User: The target is a bacterial multi-ubiquitin domain-containing protein.

Target sequence: MTDTEDERREIAELKHDAAELERDIEELEELIDLEEQAKAGQKPKKAKKYRLRIDKEKKVVEVHQMTGTQILALVNKAPDKYLLSMKVHGAGFQPVAPDQVVVFHVDHVERFQTLALDPSEG

Starting binder sequence: GEEEEEEEAARMARRFLEAFANNPQLQEQFRRVVERLQRRGPEEVFADWDPEDAAEFYQFMQLFFQYFAQ

The predicted pose of the binder on its target:
Amino acid sequence: MTDTEDERREIAELKHDAAELERDIEELEELIDLEEQAKAGQKPKKAKKYRLRIDKEKKVVEVHQMTGTQILALVNKAPDKYLLSMKVHGAGFQPVAPDQVVVFHVDHVERFQTLALDPSEG
Amino acid sequence: GEEEEEEEAARMARRFLEAFANNPQLQEQFRRVVERLQRRGPEEVFADWDPEDAAEFYQFMQLFFQYFAQ
Repeated sequence: MTDTEDERREIAELKHDAAELERDIEELEELIDLEEQAKAGQKPKKAKKYRLRIDKEKKVVEVHQMTGTQILALVNKAPDKYLLSMKVHGAGFQPVAPDQVVVFHVDHVERFQTLALDPSEG
Repeated sequence: GEEEEEEEAARMARRFLEAFANNPQLQEQFRRVVERLQRRGPEEVFADWDPEDAAEFYQFMQLFFQYFAQ
């Protein structure tokens, strides 16, 4: 007859876990501009949204990571015609492979730049 | 501290160079950039870049040539 006591304990643990999750969600930044965060010397952190600079454009995304191909697609470019690179705080510009995942709350990204690979004629 | 940051920067640079060396798609992209630079010149190729950024990317390209010359 310990089933009721086990059920009460499990329910209490679920309520505790839910309360912690709710506090974590409420503490997330609404929007982080990656360039401003990096130039201010701040460590990458979690947010609901991120503002990326790609060349002269700024794009807001609601995901915490993207591949190089996905980042290029934000500015209507593709990896067969453009090389993506990123400026990492303290390290300068580095290439981003098309299948490489950039994690905005881990990688120290300042901004992205694109570089055309080929002319448009054969 | 500062010692940890310098060691981490070195590890990141090494891992990046190794990933670059083992990524044929990225190597091919770089080959095409080099050919375009030789044909058109840096002013055309980096027209939309700040000069400092272009210089940093050029320095990385020189590491690419040095790395593959071995």

Model: All structures and binding effects here come from computed models of the complex, not from measurements.

User: Binder Leu26, in helix 2, rests against the target's Ala97. What does Leu26Phe do?

Model: The modelled interaction gets stronger, and this design becomes the reference. Phe26 keeps the contact with Ala97 and also reaches the target's Leu83, Pro95, Val96 and Pro98. The broad ring probably covers this nonpolar patch better than leucine, outweighing the loss of a salt bridge between binder Asp53 and target Lys87.

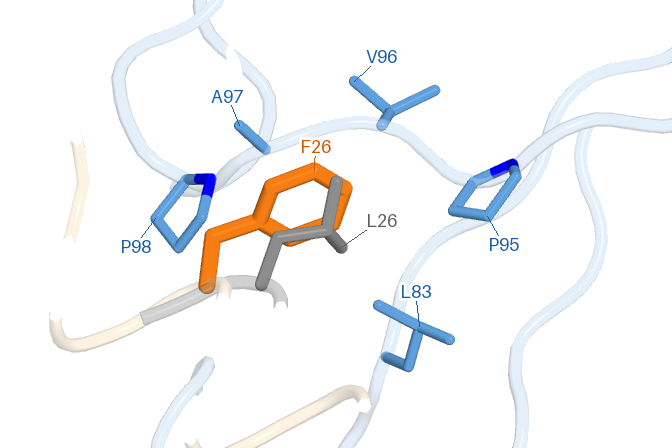
Leu26Phe beside target Leu83 and Pro95 to Pro98, with the old side chain gray, the new one orange and target residues blue. These views use one predicted model apiece and draw its polar contacts as dashes; the discussion ignores those that don't recur across predictions.

User: What about Glu8Gln/Gln25Tyr/Arg40Leu? Gln25 lies against the target's Pro79 and Pro98, while Glu8 and Arg40 only graze its His89 and Pro119, respectively.

Model: The predicted interaction weakens, so the reference stays. Tyr25 hydrogen-bonds to the backbone of target Pro79 and meets Leu83, Ala97 and Pro98, while Gln8 and Leu40 make no lasting contact. The binder also shifts, and its Phe16, Phe26 and Gln29 each lose a contact. The bulky tyrosine may gain its partners at its neighbours' expense.

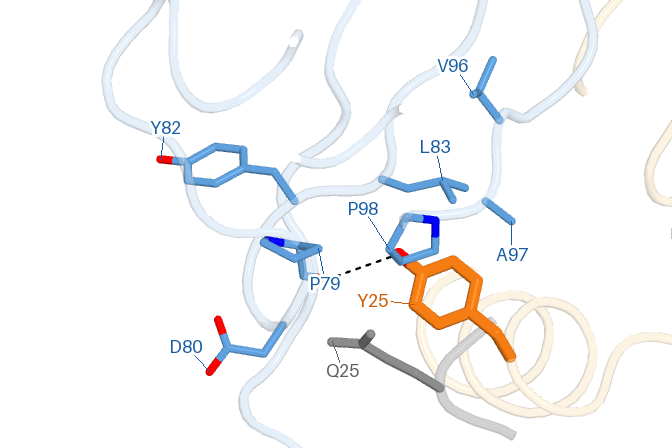
Gln25Tyr with target Pro79, Tyr82, Leu83, Ala97 and Pro98.

User: Binder Phe30 touches target Pro95, and Phe46, in helix 3, touches target Leu115. How does Phe30Tyr/Phe46Arg fare?

Model: The modelled interaction gets much weaker, with no reliable binding position, and the design is dropped. Both substitutions bring polar groups to nonpolar contacts, which could be costly, but their effects cannot be separated.

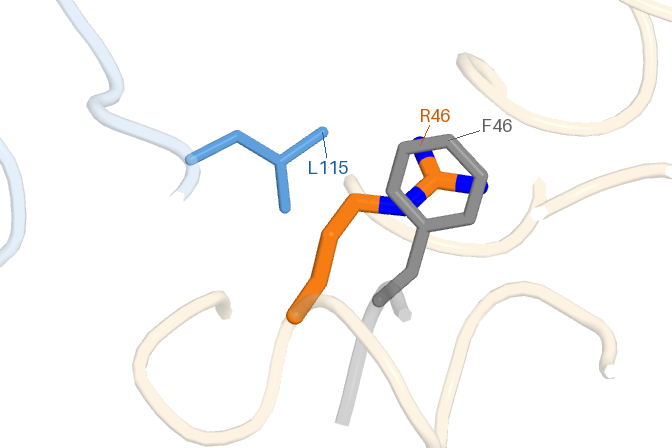
Phe46Arg and target Leu115.

User: In helix 1, Met12 sits on the target's Ala91 and Phe16 on its Pro95. What happens with Met12Glu/Phe16Ala?

Model: This gives a weaker modelled interaction and is not kept. Glu12 has no steady partner, and Ala16 only brushes target Gln94. A charged group and a small methyl probably cannot replace the nonpolar cover the old side chains provide.

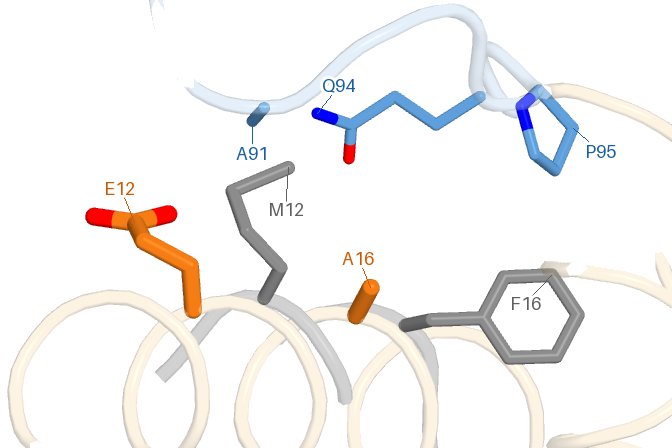
Met12Glu/Phe16Ala near target Ala91, Gln94 and Pro95.

User: And Phe46Tyr/Glu56Lys? Phe46 contacts target Leu115, while Glu56, in helix 4, forms a salt bridge with target Lys87 and touches Gly92.

Model: The predicted interaction weakens sharply, and the reference is unchanged. No convincing complex emerges. Lys56 would face another positive charge at target Lys87, a plausible cause, though the hydroxyl added at binder position 46 may also matter.

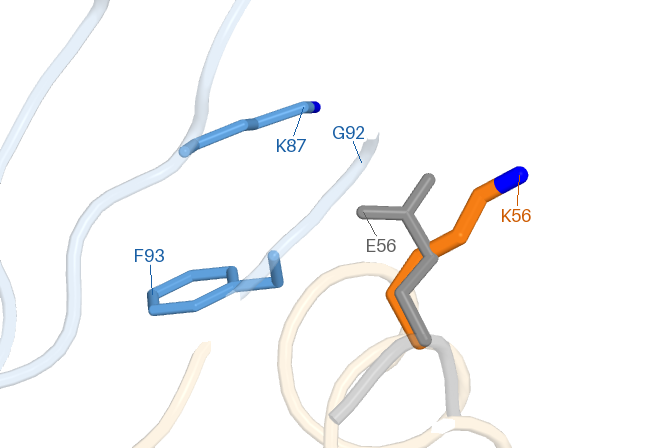
Glu56Lys with target Lys87, Gly92 and Phe93.

User: Next is Asn23Arg/Gln29Phe/Asp53Asn. Asn23, in a loop, hydrogen-bonds to target Asp99. Gln29 bonds to the backbone of target Pro79 and Tyr82 and lies against Leu83, Pro98 and Leu117. Asp53 pairs with target Arg111, bonds to Gln113 and touches Phe93.

Model: The modelled interaction is far weaker, with the binder's placement uncertain, so these are discarded. Phenylalanine cannot make the side-chain hydrogen bonds of Gln29, and asparagine lacks the charge of Asp53. Either loss could be responsible, and Arg23 may contribute.

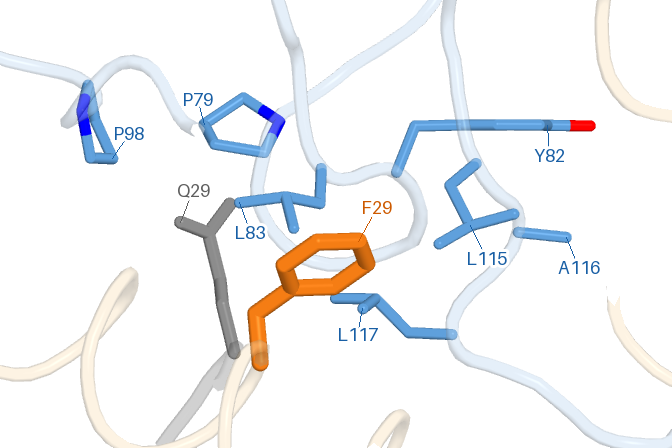
Gln29Phe laid onto the reference's pose, near target Pro79, Tyr82, Leu83, Pro98 and Leu117.

User: What of Gln29Met/Val33Tyr? Gln29 holds those same backbone bonds, and Val33, a turn along helix 2, meets the target's Leu83 and Leu115.

Model: The modelled interaction gets much weaker here too, and the reference stands. The binder has no dependable position. Methionine resembles glutamine in size but lacks its amide, and tyrosine may crowd the target's leucines. Both replacements of Gln29 remove its hydrogen bonding, although neither comes alone.

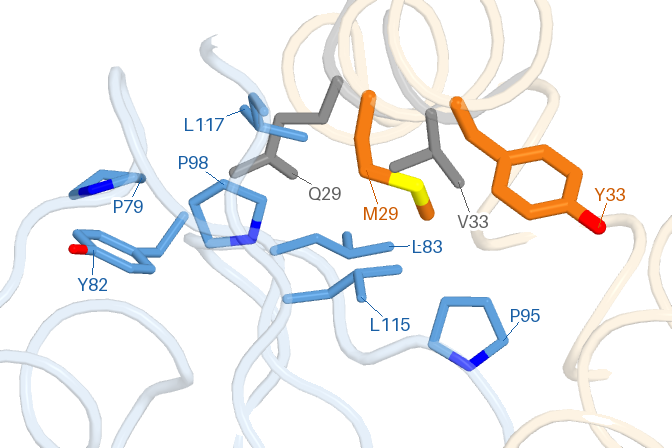
Gln29Met/Val33Tyr laid onto the reference's pose, near target Pro79, Tyr82, Leu83 and Leu115.

User: Consider Arg15Glu/Gln25Gly/Trp49Tyr. Arg15 grazes target Asp107, and Gln25 touches target Pro79 and Pro98. Trp49, in a loop, lies on the target's Phe93, Gln113 and Leu115 and bonds to the Thr114 backbone.

Model: Predicted binding weakens greatly, leaving no trustworthy pose, and nothing carries forward. Glu15 would put like charges together, glycine tends to loosen helices, and tyrosine is smaller than tryptophan and lacks its ring NH. Any of these could contribute.

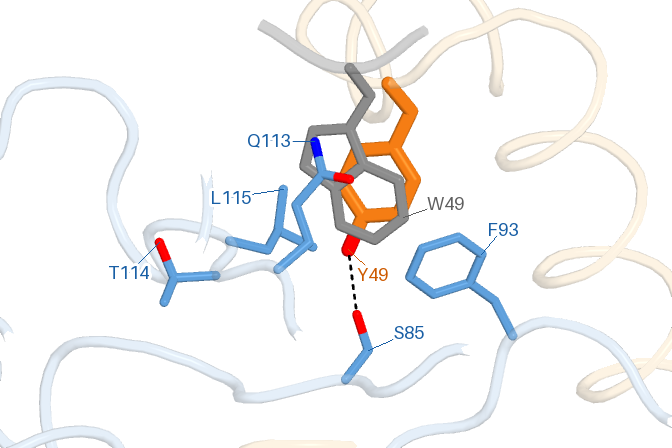
Trp49Tyr with target Phe93, Gln113, Thr114 and Leu115.

User: How about Leu17Ala/Arg36Met? Leu17 has no steady target contact, and Arg36, in helix 2, hydrogen-bonds to the backbone of target Ala116.

Model: The modelled interaction strengthens, making this the new reference. Met36 settles against target Leu117 and Asp118. Binder Arg32 gains a bond to the Asp118 backbone, and binder Arg40 a salt bridge to its side chain. Methionine may suit the neighbouring leucine better than arginine does, though Ala17, still without a target contact, could act indirectly.

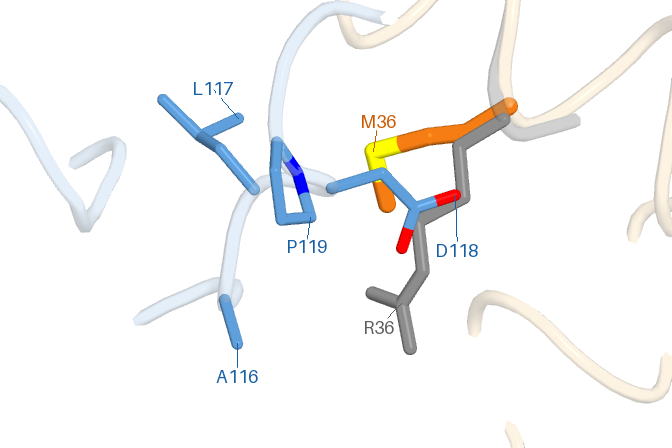
Arg36Met beside target Ala116, Leu117, Asp118 and Pro119.

User: Then Ala9Gln/Phe30Met/Arg39Ser? In this reference neither Ala9 nor Phe30 touches the target consistently, and Arg39 forms a salt bridge with target Glu121.

Model: The result is a stronger modelled interaction, and the reference takes on all three. Met30 reaches target Pro95, Gln9 skims target Gly90, and Ser39 has no regular partner. Binder Glu4 gains a salt bridge with target Lys43, while binder Arg40 loses its own with Asp118. Flexible methionine may fit beside the proline more easily than a rigid ring, but the credit cannot be assigned to one substitution.

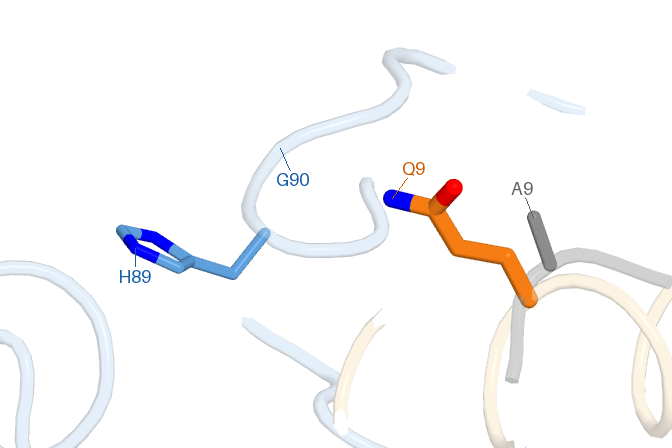
Ala9Gln near target His89 and Gly90, with the old binder laid onto the new pose.

User: What does Phe26Met/Glu56Asp do? Phe26 covers target Leu83 and Pro95 through Pro98, and Glu56 pairs with target Lys87 and touches Gly92.

Model: The modelled interaction gets weaker, so both are set aside. Met26 no longer reaches target Leu83 or Pro98, and Asp56 keeps the salt bridge but loses Gly92. Reduced coverage of the nonpolar patch is a likely cause, in line with the earlier advantage of phenylalanine over leucine.

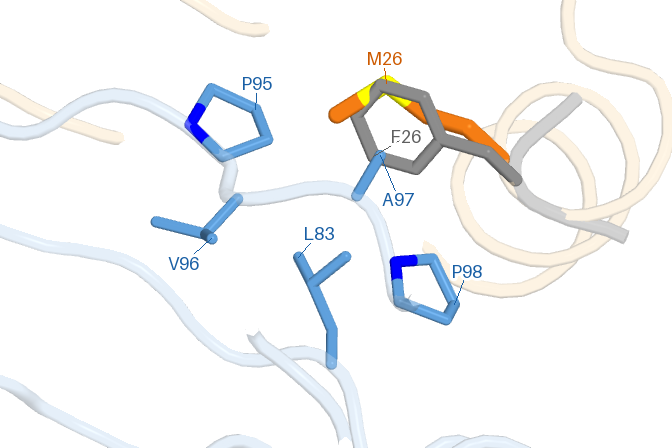
Phe26Met against target Leu83 and Pro95 to Pro98.

User: And Arg15Glu/Trp49Phe/Phe60Gln? Arg15 now pairs with target Asp107 and bonds to the Val101 backbone. Trp49 touches target Gln113, and Phe60, in helix 4, lies on target Gln94 and Pro95.

Model: The predicted interaction weakens, and the reference holds. Phe49 still meets target Gln113 and adds Leu115, but Glu15 loses both of arginine's partners and Gln60 only grazes target Phe93. The charge reversal and the missing ring at binder position 60 are the likelier causes.

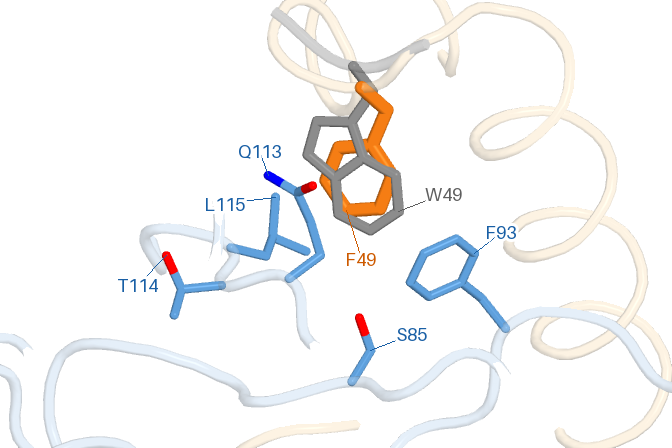
Trp49Phe with target Phe93, Gln113, Thr114 and Leu115.

User: What happens with Phe26Val/Val45Ile? Phe26 spans the target's Leu83 and Pro95 through Pro98, and Val45, in helix 3, touches its Leu115.

Model: The modelled interaction becomes far weaker, and the design is not adopted. Ile45 keeps the Leu115 contact, but Val26 reaches only target Pro95 and Ala97. The binder shifts, and its Phe16 comes away from Pro95. Valine is probably too short to span the patch, and its branched shape is also less suited to a helix.

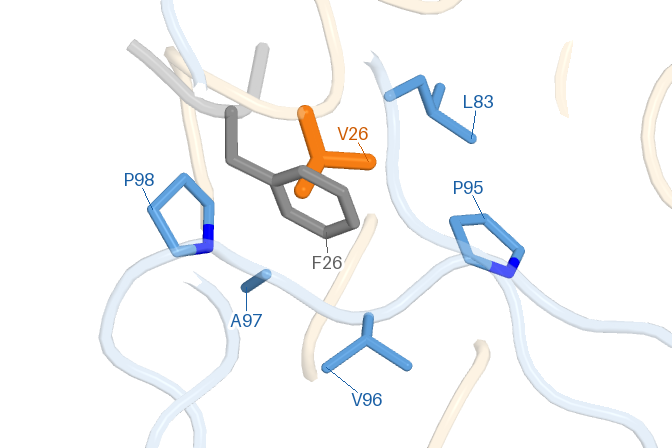
Phe26Val against target Leu83 and Pro95 to Pro98.

User: How does Phe57Leu/Phe60Leu compare? Phe57 contacts the target's Leu83, Ser85, Phe93, Gln94 and Pro95, and Phe60 shares the last two.

Model: The modelled interaction is about the same, so the reference keeps its phenylalanines. Both leucines retain only target Pro95, and binder Phe26 loses target Leu83. The contacts do not explain why this costs so little, though nonpolar cover of Pro95 may be what matters most here.

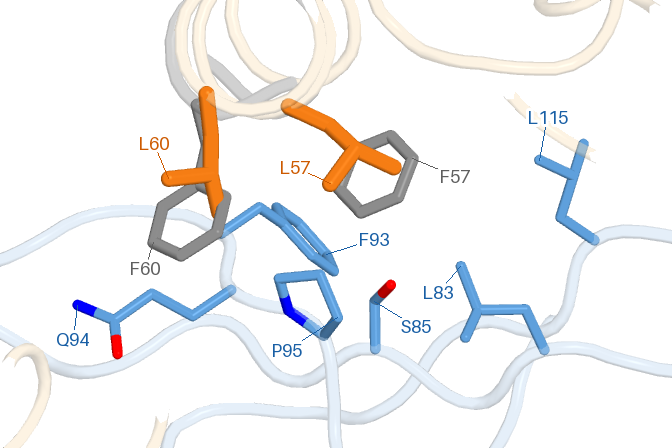
Phe57Leu/Phe60Leu near target Leu83, Ser85, Phe93, Gln94 and Pro95.

User: What about Asn23Ser/Val33Ala? Asn23 hydrogen-bonds to target Asp99, and Val33 sits against target Leu83 and Leu115.

Model: The modelled interaction gets stronger, and this becomes the reference. Ser23 only brushes Asp99, and Ala33 lightly touches the target's Leu83, Leu115 and Leu117. Elsewhere, binder Arg11 gains a salt bridge with target Asp107. The thinner local contacts do not account for the gain, though a small residue at binder position 33 might let the helix sit more comfortably.

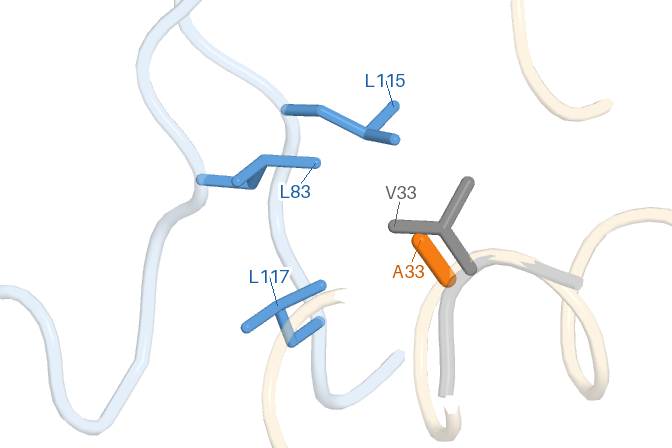
Val33Ala with target Leu83, Leu115 and Leu117.

User: Phe60 still lies on target Gln94 and Pro95. What does Phe60Gln do alone?

Model: It weakens the modelled interaction and is not kept. Gln60 makes only glancing contact with target Phe93 and Pro95. Since leucine is tolerated here alongside Phe57Leu, the position seems to need a nonpolar side chain more than an aromatic one.

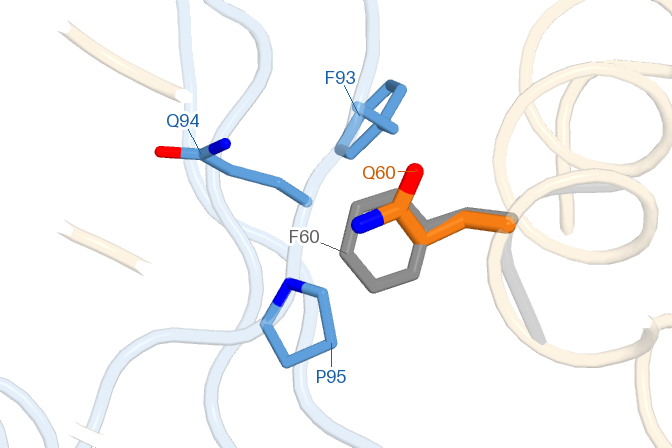
Phe60Gln near target Phe93, Gln94 and Pro95.

User: Which design is best overall, and what does this target want from a binder?

Model: The best carries Ala9Gln/Leu17Ala/Asn23Ser/Leu26Phe/Phe30Met/Val33Ala/Arg36Met/Arg39Ser. Its modelled interaction is far stronger than the starting design's, and its interface is predicted with confidence.

Final binder sequence: GEEEEEEEQARMARRFAEAFANSPQFQEQMRRAVEMLQSRGPEEVFADWDPEDAAEFYQFMQLFFQYFAQ

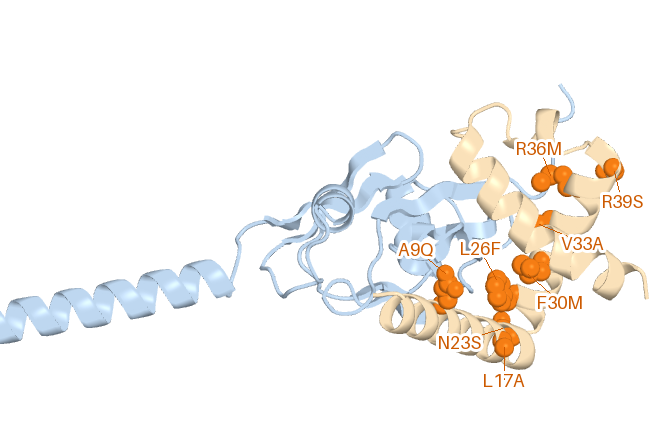
The whole final complex, with the target pale blue, the binder pale orange and side chains that differ from the start as orange spheres.

The predictions favor nonpolar cover around the target's Pro95, supplied by binder Phe16, Phe26, Met30, Phe57 and Phe60. The clearest preferences are phenylalanine at position 26, reaching from target Leu83 to Pro98, and a nonpolar residue at 60, although leucines at 57 and 60 do about as well as the rings. Along the target's Leu115 to Leu117, the best design places Met36 and Trp49, with a small Ala33 nearby.

Around this core, the predictions favor matched polar partners. Binder Gln29 bonds to the backbone of target Pro79 and Tyr82, Arg11 and Arg15 pair with target Asp107, and Asp53 and Glu56 pair with target Arg111 and Lys87, respectively.

They argue against smaller side chains at binder position 26 and glutamine at 60. With less certainty, because these changes only appear in combinations, they also disfavor losing the amide at 29, reversing the charge at 15 or 56, adding bulk at 33, stripping nonpolar cover from 12 and 16, and putting polar groups at 46.